# Reading an antibody interface with a STAS domain protein

The target is a STAS domain-containing protein from Rhodobacterales, possibly a single domain of it: MTEPLVLQPKLDLPAAAPLAEALRGRLDGDVVLDGSQVTQIGALCLQVLLSAATSLRSKGHAMSLTNLSDKVVEQLAQMGFSPETLAEGRG

The starting binder is an antibody Fv: VH: QVELVQSGAEVKKPGESLKISCKGSGYNFAGFKFGWVRQAPGKGLEWMGIILLLTSFIRYSPSFQGQVTISADKSISTAYLQWSSLKASDTAMYYCATSRIYRRNFKYWGQGTLVTVSS VL: DIALTQPASVSGSPGQSITISCTGTSSDIGGYNFVSWYQQHPGKAPKLMIYDVSDRPSGVSNRFSGSKSGNTASLTISGLQAEDEADYYCSSLANSGQIYVFGGGTKLTVL

Predicted structure:
């Protein structure tokens, strides 16, 4: 059972590289992301998550995105995603 | 519409094993989390733990870690709560509850399963 | 600490407003906006009344409102009605978002 990756509060431009690095070591199994601290998410971090979700799905693994605020869900929607479609990797 | 139906009431003796169930219907539950909540007679609600069906991730409350086993069979949208050896103090109402994985709450609740453990 | 403190009971008369408090720490209520409130009538399962501090699910009366200040969350019921008589539980994420906890519950009596 893999412990959740706790996402940083501001998933903005400077957070993209650290987020990508944290995910890189987890792509060989199911991933649980804990969004409880997230207050904002920008397009580059969204692309990092989407890329990870796509890679996981291609390997037969799943990503779960948990504990999101309505504000963050709305930010995803403004970029064309629901929490579910992001987690599925759109394809 | 989401609906949760729990297994029926149980009367057991100390030391016996038990597995109770919570079946969801009306939706594809792969994107849902299931939680178990205990309510001892005349007492308040206690979170026991959750399972995320998509990844099979399980988190127990510290008070219940090692005391029970939470599991699920996602092919039939069913979550389980299991004891290997019941105690009299396990006498309680047990609720299952669910929401989508990304939510921070539990909106849909089963009817409860009463477990009575006595000599 | 993983416990949330509520008064054991509160009471009010029909038509009045009452407030139920839920006090935690900076590690739960103070640190997150994850407070939920559940209503439980005798013999029934809990019902979600408020989530994310102040949001109402569809179908819940706007007489129910939630707020938070520091480490204390509040449920306010305005225009109190007989059917509001029930037990009320607050709940929050705790321990850095890793677990859920309930408050001890508050019995609301409508006089």
């Amino acid at each position: 059972m893999t412990e959740p990756l706790v996402l940083q509060p501001k998933l903005d431009l400077p957070a993209a590289a650290p987020l990508a690095e944290a995910l890189r070591g987890r792509l060989d199994g199911d991933v649980v992301l804990d969004g409880s601290q997230v207050t904002q998410i920008g397009a580059l971090c969204l692309q990092v998550l989407l890329s990870a979700a796509t890679s996981l799905r291609s390997k037969g693994h799943a990503m779960s995105l948990t504990n999101l605020s309505d504000k963050v869900v709305e930010q995803l929607a403004q970029m064309g995603f629901s929490p579910e479609t992001l987690a599925e990797g759109r394809g | 519409q989401v609906e949760l139906v729990q297994s029926g009431a149980e009367v057991k003796k100390p030391g016996e094993s038990l597995k109770i169930s919570c079946k969801g219907s009306g939706y594809n539950f792969a994107g849902f989390k299931f939680g178990w909540v205990r309510q001892a007679p005349g007492k308040g609600l206690e979170w026991m733990g959750i399972i995320l069906l998509l990844t099979s991730f399980i988190r127990y409350s510290p008070s219940f870690q090692g005391q029970v086993t939470i599991s699920a069979d996602k092919s039939i949208s069913t979550a389980y709560l299991q004891w290997s050896s019941l105690k009299a103090s396990d006498t309680a109402m047990y609720y299952c509850a669910t929401s989508r994985i990304y939510r921070r709450n539990f909106k849909y609740w089963g009817q409860g399963t009463l477990v009575t453990v006595s000599s | 600490d993983i416990a949330l403190t509520q008064p054991a009971s509160v009471s009010g008369s029909p038509g009045q407003s009452i407030t139920i408090s839920c006090t935690g720490t900076s590690s739960d209520i103070g640190g997150y906006n994850f407070v939920s409130w559940y209503q439980q009538h005798p013999g029934k399962a809990p019902k979600l009344m408020i989530y994310d501090v102040s949001d109402r699910p569809s179908g819940v009366s706007n007489r129910f409102s939630g707020s938070k200040s520091g480490n204390t969350a509040s449920l306010t019921i305005s225009g109190l009605q007989a059917e509001d008589e029930a037990d009320y539980y607050c709940s929050s994420l705790a321990n850095s978002g890793q677990i859920y906890v309930f408050g001890g519950g508050t019995k609301l009596t409508v006089l």

Residues are numbered sequentially along each chain, without an antibody numbering scheme. All structures and binding effects described here are computed, and none is measured.

The site spans the target's N-terminus, strands carrying Val32 and Ala62 to Thr66, loops around Ser36 and Asn67, and helical residues including Asp70, Val73, Pro83 and Glu84. Heavy-chain CDR-H2 covers the N-terminus and strands, while CDR-H3 follows the Asn67 loop toward the helices. The light chain lies beside target Ser36, Gln37, Asn67 and Asp70.

Each candidate adds one mutation to the template, meaning the best design so far, and is compared with it.

## Heavy-chain Y102T

Q: In your opinion, does Y102T push affinity up or down?

A: Far down, by prediction. Heavy-chain Tyr102 rests against target Leu68, Val73, Pro83 and Glu84, and its backbone hydrogen-bonds to those of Asn67 and Leu68. With threonine, no reliable bound arrangement emerges. The short side chain probably cannot cover this largely nonpolar patch.

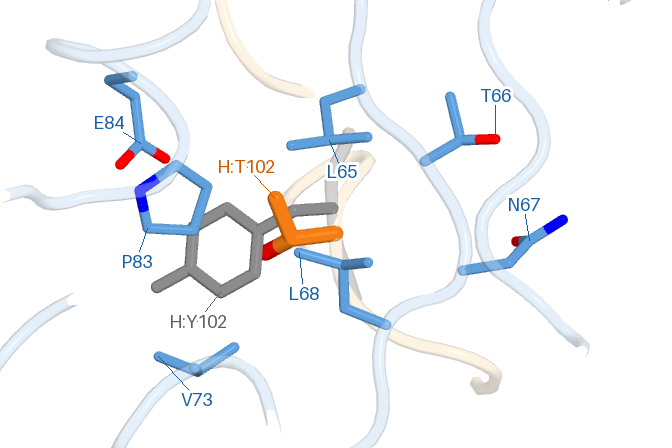
Heavy-chain Y102T, with the old side chain gray, the new one orange, and target residues including Leu68, Val73 and Pro83 blue. Each close-up shows one of several predicted models, with close polar atoms joined by dashes; the text goes by what most predictions agree on, which may be fewer bonds.

## Heavy-chain R100N

Q: What happens to binding if we go with R100N?

A: Predicted binding gets much weaker. Heavy-chain Arg100 in CDR-H3 forms a salt bridge with target Glu84, which neutral asparagine cannot do. However, the candidate cannot be placed with confidence, so it is unclear whether the lost charge is responsible.

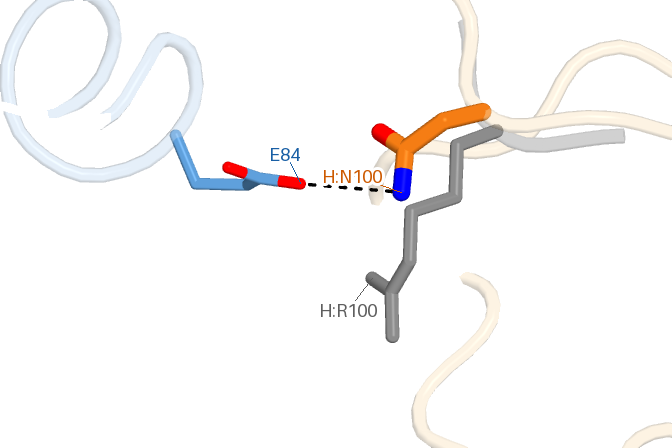
Heavy-chain R100N beside target Glu84.

## Heavy-chain F57V

Q: If the template acquires F57V, which way does binding move?

A: Downward, most likely. Heavy-chain Phe57 in CDR-H2 spans target Met1, Pro4 and Val32, whereas valine reaches only Val32. Nearby heavy-chain Arg59 gives up its salt bridge to target Glu3 and meets Pro4. A new hydrogen bond from heavy-chain Arg104 to the target Asn67 backbone apparently cannot make up for these losses.

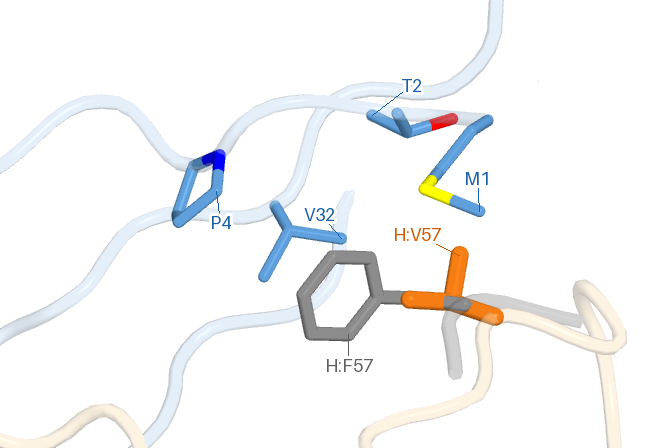
Heavy-chain F57V with target Met1, Pro4 and Val32.

## Heavy-chain T55E

Q: Would you expect T55E to raise or lower affinity?

A: The prediction lowers it sharply. Heavy-chain Thr55 in CDR-H2 nestles among target Asp30, Val32 and Ala62. The glutamate candidate yields no trustworthy complex, but a longer, negatively charged side chain plausibly crowds this spot and repels Asp30.

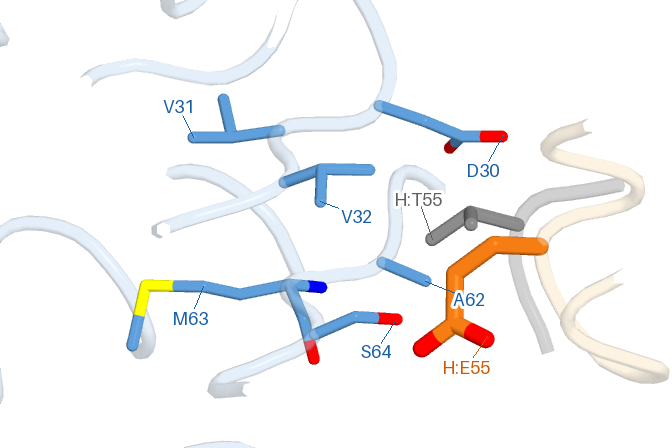
Heavy-chain T55E laid onto the template's pose, near target Asp30, Val32 and Ala62.

## Heavy-chain Y102I

Q: What becomes of binding with Y102I?

A: It is predicted to weaken greatly, and the binding geometry becomes uncertain. Isoleucine is hydrophobic, yet like threonine it fails to replace tyrosine against target Leu68, Val73 and Pro83. The ring's reach may matter, or branching at the beta carbon, common to both replacements, may disturb the backbone pairing.

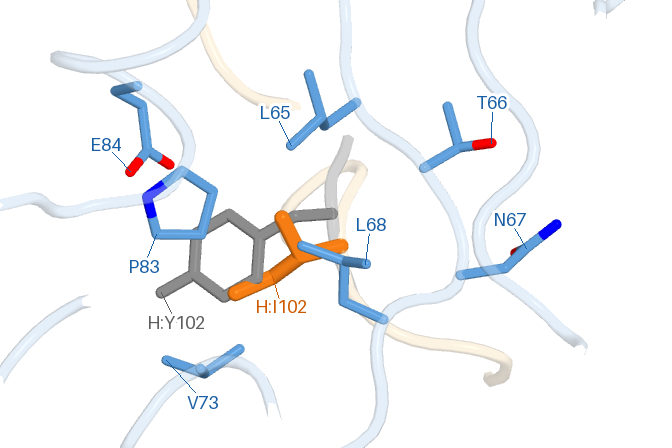
Heavy-chain Y102I with target Leu68, Val73, Pro83 and Glu84.

## Heavy-chain K33Q

Q: Suppose the template takes on K33Q. Where does binding go?

A: Steeply downward, most likely. Heavy-chain Lys33 in CDR-H1 only grazes target Asn67, yet glutamine leaves the antibody without a dependable placement. So faint a contact does not explain the loss.

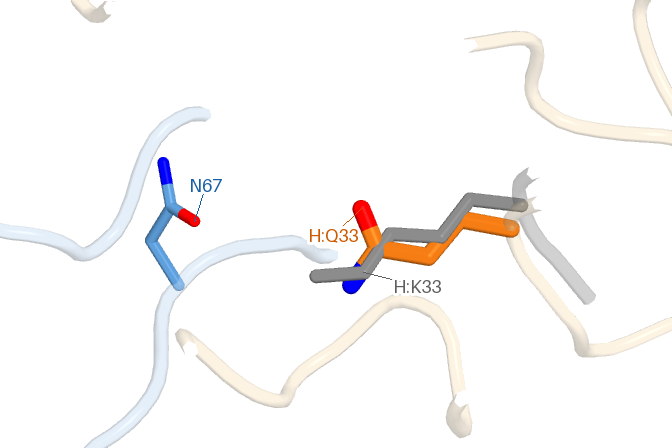
Heavy-chain K33Q near target Asn67.

## Heavy-chain L54A

Q: What is your view: does L54A send affinity up or down?

A: Up, by a large predicted margin. Heavy-chain Leu54 in CDR-H2 leans on target Ala62, while alanine only brushes Ala62 and Ser64. Its neighbour, heavy-chain Thr55, now contacts target Met63 and Ser64 and hydrogen-bonds to the latter. Removing bulk seems to let the loop settle against the strand. This candidate becomes the template.

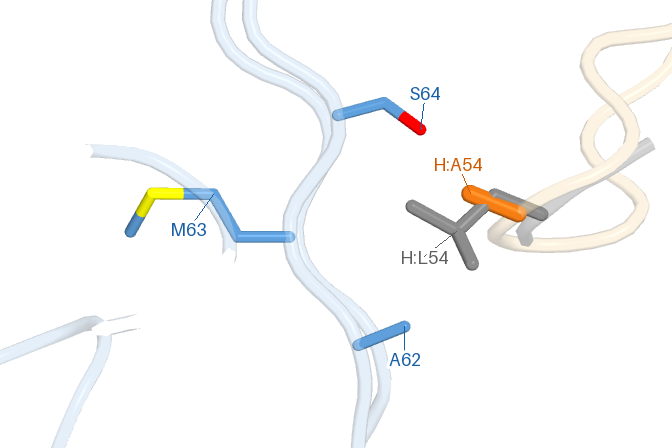
Heavy-chain L54A with target Ala62, Met63 and Ser64.

## Heavy-chain T55V

Q: How does binding respond if we choose T55V?

A: Modelled binding gets weaker. Valine resembles threonine in shape and still touches target Asp30, Val32, Ala62 and Ser64, but it loses the Met63 contact and the hydrogen bond to Ser64. Although heavy-chain Ser56 gains a backbone hydrogen bond to target Asp30, the threonine hydroxyl appears to be worth more.

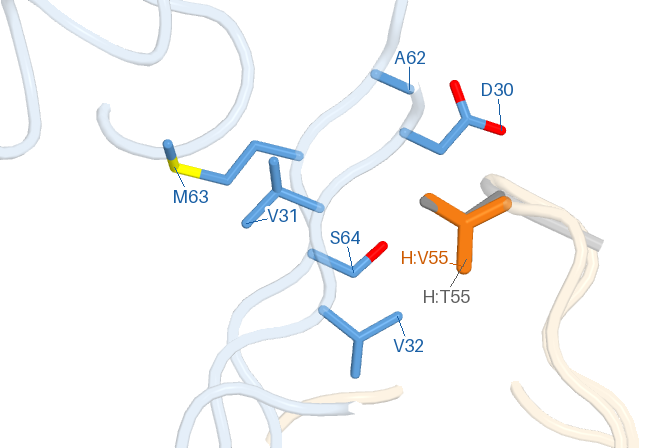
Heavy-chain T55V among target Asp30, Val32, Ala62 and Ser64.

## Heavy-chain I101V

Q: Imagine the template with I101V. Which direction does binding take?

A: Strongly upward, most likely. Heavy-chain Ile101 in CDR-H3 lies against target Thr66. Valine, one carbon smaller, trades that contact for a backbone-to-backbone hydrogen bond with target Asn67. Heavy-chain Arg100 also settles against target Glu84, though light-chain Tyr51 loses a hydrogen bond to target Asp70. The smaller residue may let the loop seat better, and the template now carries L54A+I101V.

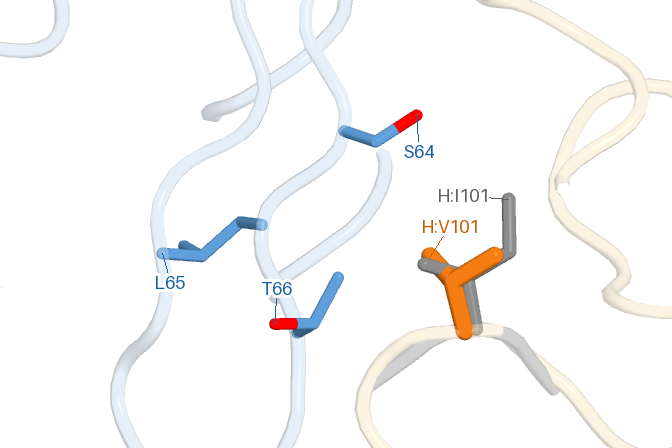
Heavy-chain I101V alongside target Ser64, Leu65 and Thr66.

## Light-chain Y51F

Q: Do you think Y51F moves affinity up or down?

A: Neither direction, the prediction suggests. Light-chain Tyr51, a framework residue, only skims target Asp70 in this template, as does phenylalanine, so the hydroxyl looks dispensable. Heavy-chain Arg104 gains a hydrogen bond to the target Ser36 backbone without evident benefit. The template keeps tyrosine.

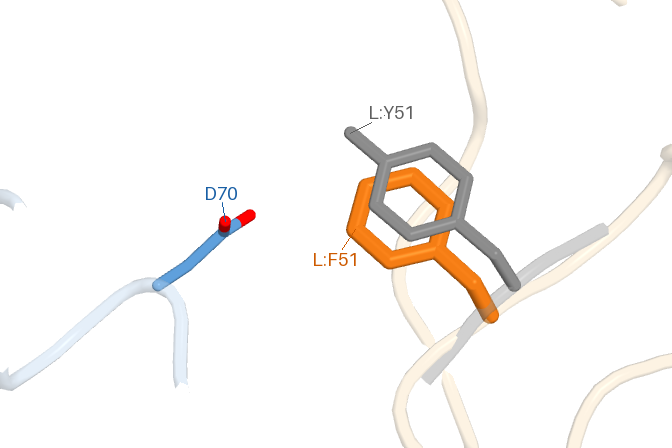
Light-chain Y51F near target Asp70.

## Light-chain Y32H

Q: What does Y32H do to binding?

A: Nothing really; computed binding is roughly unchanged. Light-chain Tyr32 in CDR-L1 has only glancing contact with target Ser36 and Gln37 in this template, and histidine makes no lasting contact. There seems to be little to lose, and the mutation is not kept.

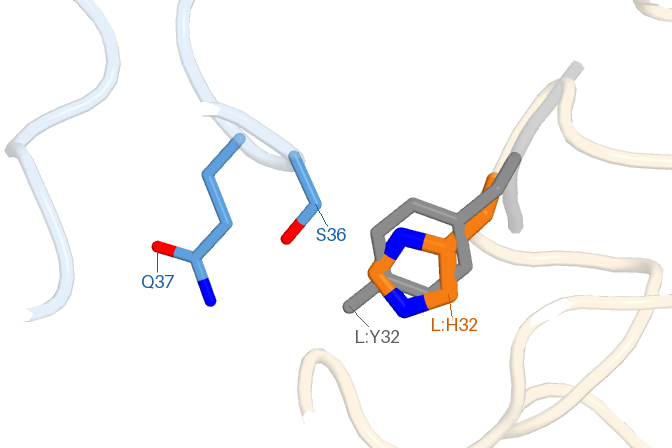
Light-chain Y32H with target Ser36 and Gln37.

## Heavy-chain R103I

Q: If R103I enters the template, where does binding head?

A: Probably nowhere; it stays flat. Heavy-chain Arg103 in CDR-H3 forms a salt bridge with target Asp70, while isoleucine merely brushes Asn67. Light-chain Gln98 and Tyr100 gain hydrogen bonds to target Thr66 and Asn67, respectively. These may compensate, or the bridge may contribute little. The template stands.

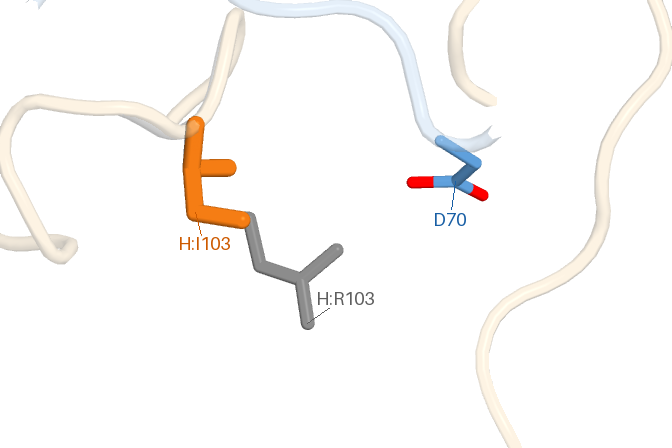
Heavy-chain R103I beside target Asp70.

## Heavy-chain R100S

Q: Would you say R100S lifts affinity or reduces it?

A: Neither, as modelled. Serine loses the salt bridge and scarcely reaches target Glu84, while heavy-chain Val101 picks up contact with target Thr66. The bridge thus looks inessential here. The earlier loss with asparagine may reflect that particular side chain or the different template. Arginine stays.

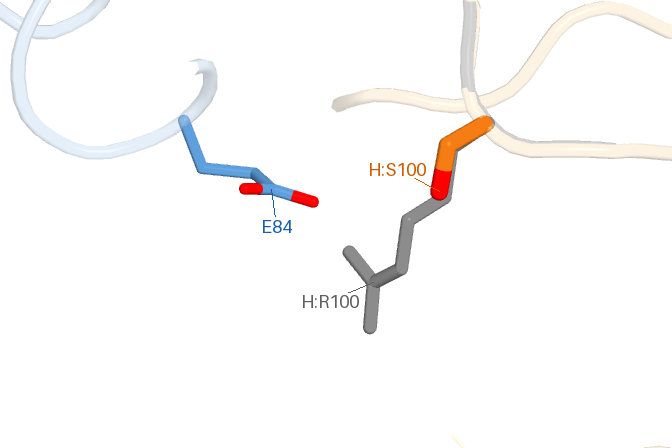
Heavy-chain R100S beside target Glu84.

## Heavy-chain F57I

Q: What happens to binding with F57I?

A: It is expected to get much weaker. Isoleucine touches target Thr2 and Val32 but lets go of Met1 and Pro4. Heavy-chain Thr55 also loses its contacts with target Val32 and Met63 and its hydrogen bond to Ser64, suggesting that the disturbance spreads along CDR-H2. New hydrogen bonds, from heavy-chain Arg59 to the target Thr2 backbone and light-chain Tyr51 to target Asp70, do not rescue it.

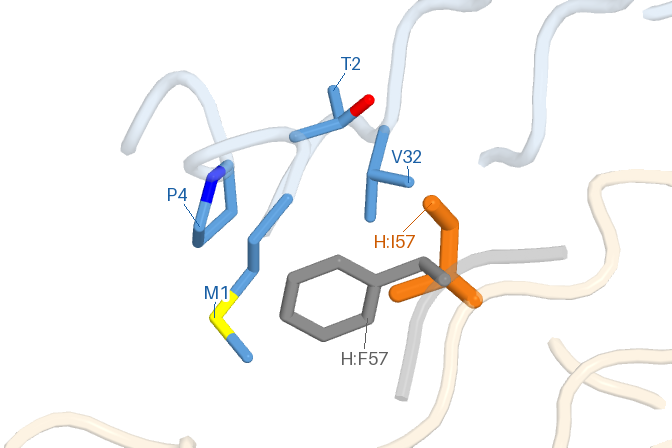
Heavy-chain F57I with target Met1, Thr2, Pro4 and Val32.

## Heavy-chain V101L

Q: Suppose the template acquires V101L. Which way does binding shift?

A: Far downward, most likely. Leucine reaches target Ser64, but the backbone hydrogen bond with Asn67 disappears, and heavy-chain Arg100 fits less closely against target Glu84. Both leucine and isoleucine trail valine, which suggests that space here is limited.

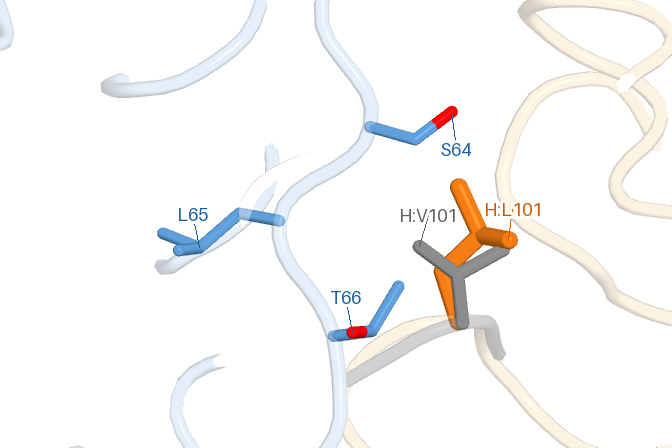
Heavy-chain V101L alongside target Ser64, Leu65 and Thr66.

## Heavy-chain F57L

Q: What is your guess for affinity after F57L, up or down?

A: Neither direction, it seems from the prediction. Leucine loses target Met1 but holds both Pro4 and Val32. Valine and isoleucine each lose Pro4, so a side chain that branches farther from the backbone, as leucine and phenylalanine do, may bridge this hydrophobic patch better. The template retains phenylalanine.

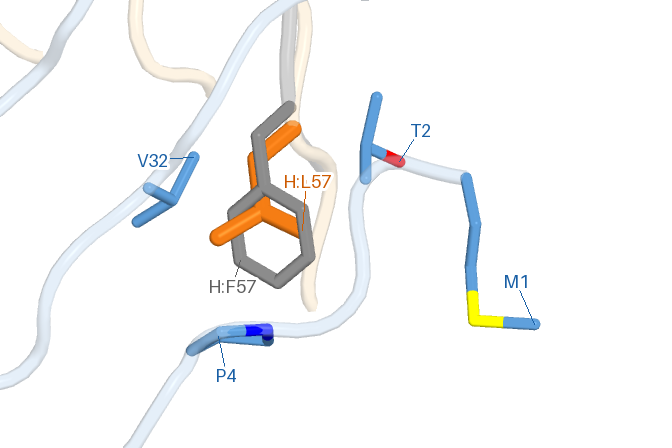
Heavy-chain F57L with target Met1, Pro4 and Val32.

## Heavy-chain R104A

Q: How does binding fare if we go with R104A?

A: It is predicted to improve. Heavy-chain Arg104 in CDR-H3 lies along target Asn67 and Ser69, whereas alanine hardly meets Asn67. Light-chain Gly31 gains a backbone hydrogen bond to target Gln37, and light-chain Tyr32 and Phe34 close onto target Ser36 and Asn67, respectively. Trimming arginine probably makes room for the light chain, outweighing the loss of the backbone bond between heavy-chain Val101 and target Asn67. The mutation joins the template.

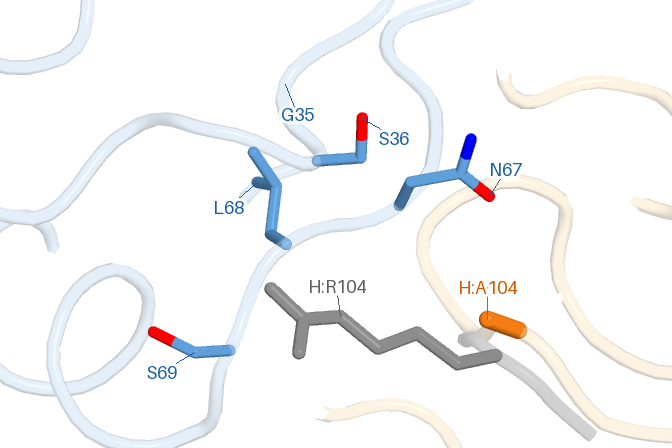
Heavy-chain R104A near target Ser36, Asn67 and Ser69.

## Heavy-chain R103T

Q: With R103T added to the template, which direction does binding move?

A: Probably nowhere; the prediction stays level. Threonine gives up the salt bridge to target Asp70 and only grazes Asn67. As with isoleucine, the bridge seems expendable, perhaps because water solvates these charges about as well as they stabilize each other. The template is unchanged.

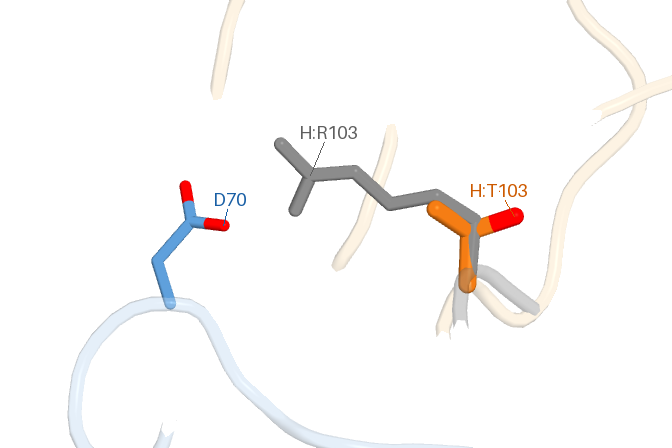
Heavy-chain R103T beside target Asp70.

## Heavy-chain L54A+I101V+R104A

The best design overall, predicted to bind far better than the start, is: VH: QVELVQSGAEVKKPGESLKISCKGSGYNFAGFKFGWVRQAPGKGLEWMGIILLATSFIRYSPSFQGQVTISADKSISTAYLQWSSLKASDTAMYYCATSRVYRANFKYWGQGTLVTVSS VL: DIALTQPASVSGSPGQSITISCTGTSSDIGGYNFVSWYQQHPGKAPKLMIYDVSDRPSGVSNRFSGSKSGNTASLTISGLQAEDEADYYCSSLANSGQIYVFGGGTKLTVL

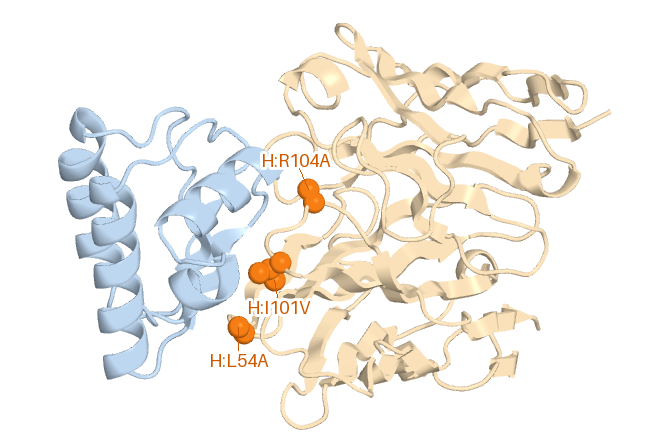
The whole final complex, with the target pale blue, the binder pale orange, and the side chains of heavy-chain L54A+I101V+R104A as orange spheres.

## What this target wants from a binder

The predictions favor an interface carried by heavy-chain Tyr102, Phe57 and Thr55. Position 102 does best with tyrosine against target Leu68, Val73 and Pro83. Position 57 suits phenylalanine or leucine across target Pro4 and Val32, and position 55 suits a small hydroxyl-bearing residue that hydrogen-bonds to target Ser64. Heavy-chain Lys33 is also worth keeping, for reasons the contacts leave open.

Around these anchors, the predictions favor less bulk: alanine at heavy-chain 54 and 104 and valine at 101, which apparently let neighbouring residues engage. The salt bridges from heavy-chain Arg100 and Arg103 look replaceable in the later templates, and light-chain 32 and 51 tolerate the aromatic swaps tried.

The heavy-chain choices that lower predicted affinity, and are best avoided, are beta-branched residues at 57 or 102, glutamate or valine at 55, leucine or isoleucine at 101, asparagine at 100 and glutamine at 33.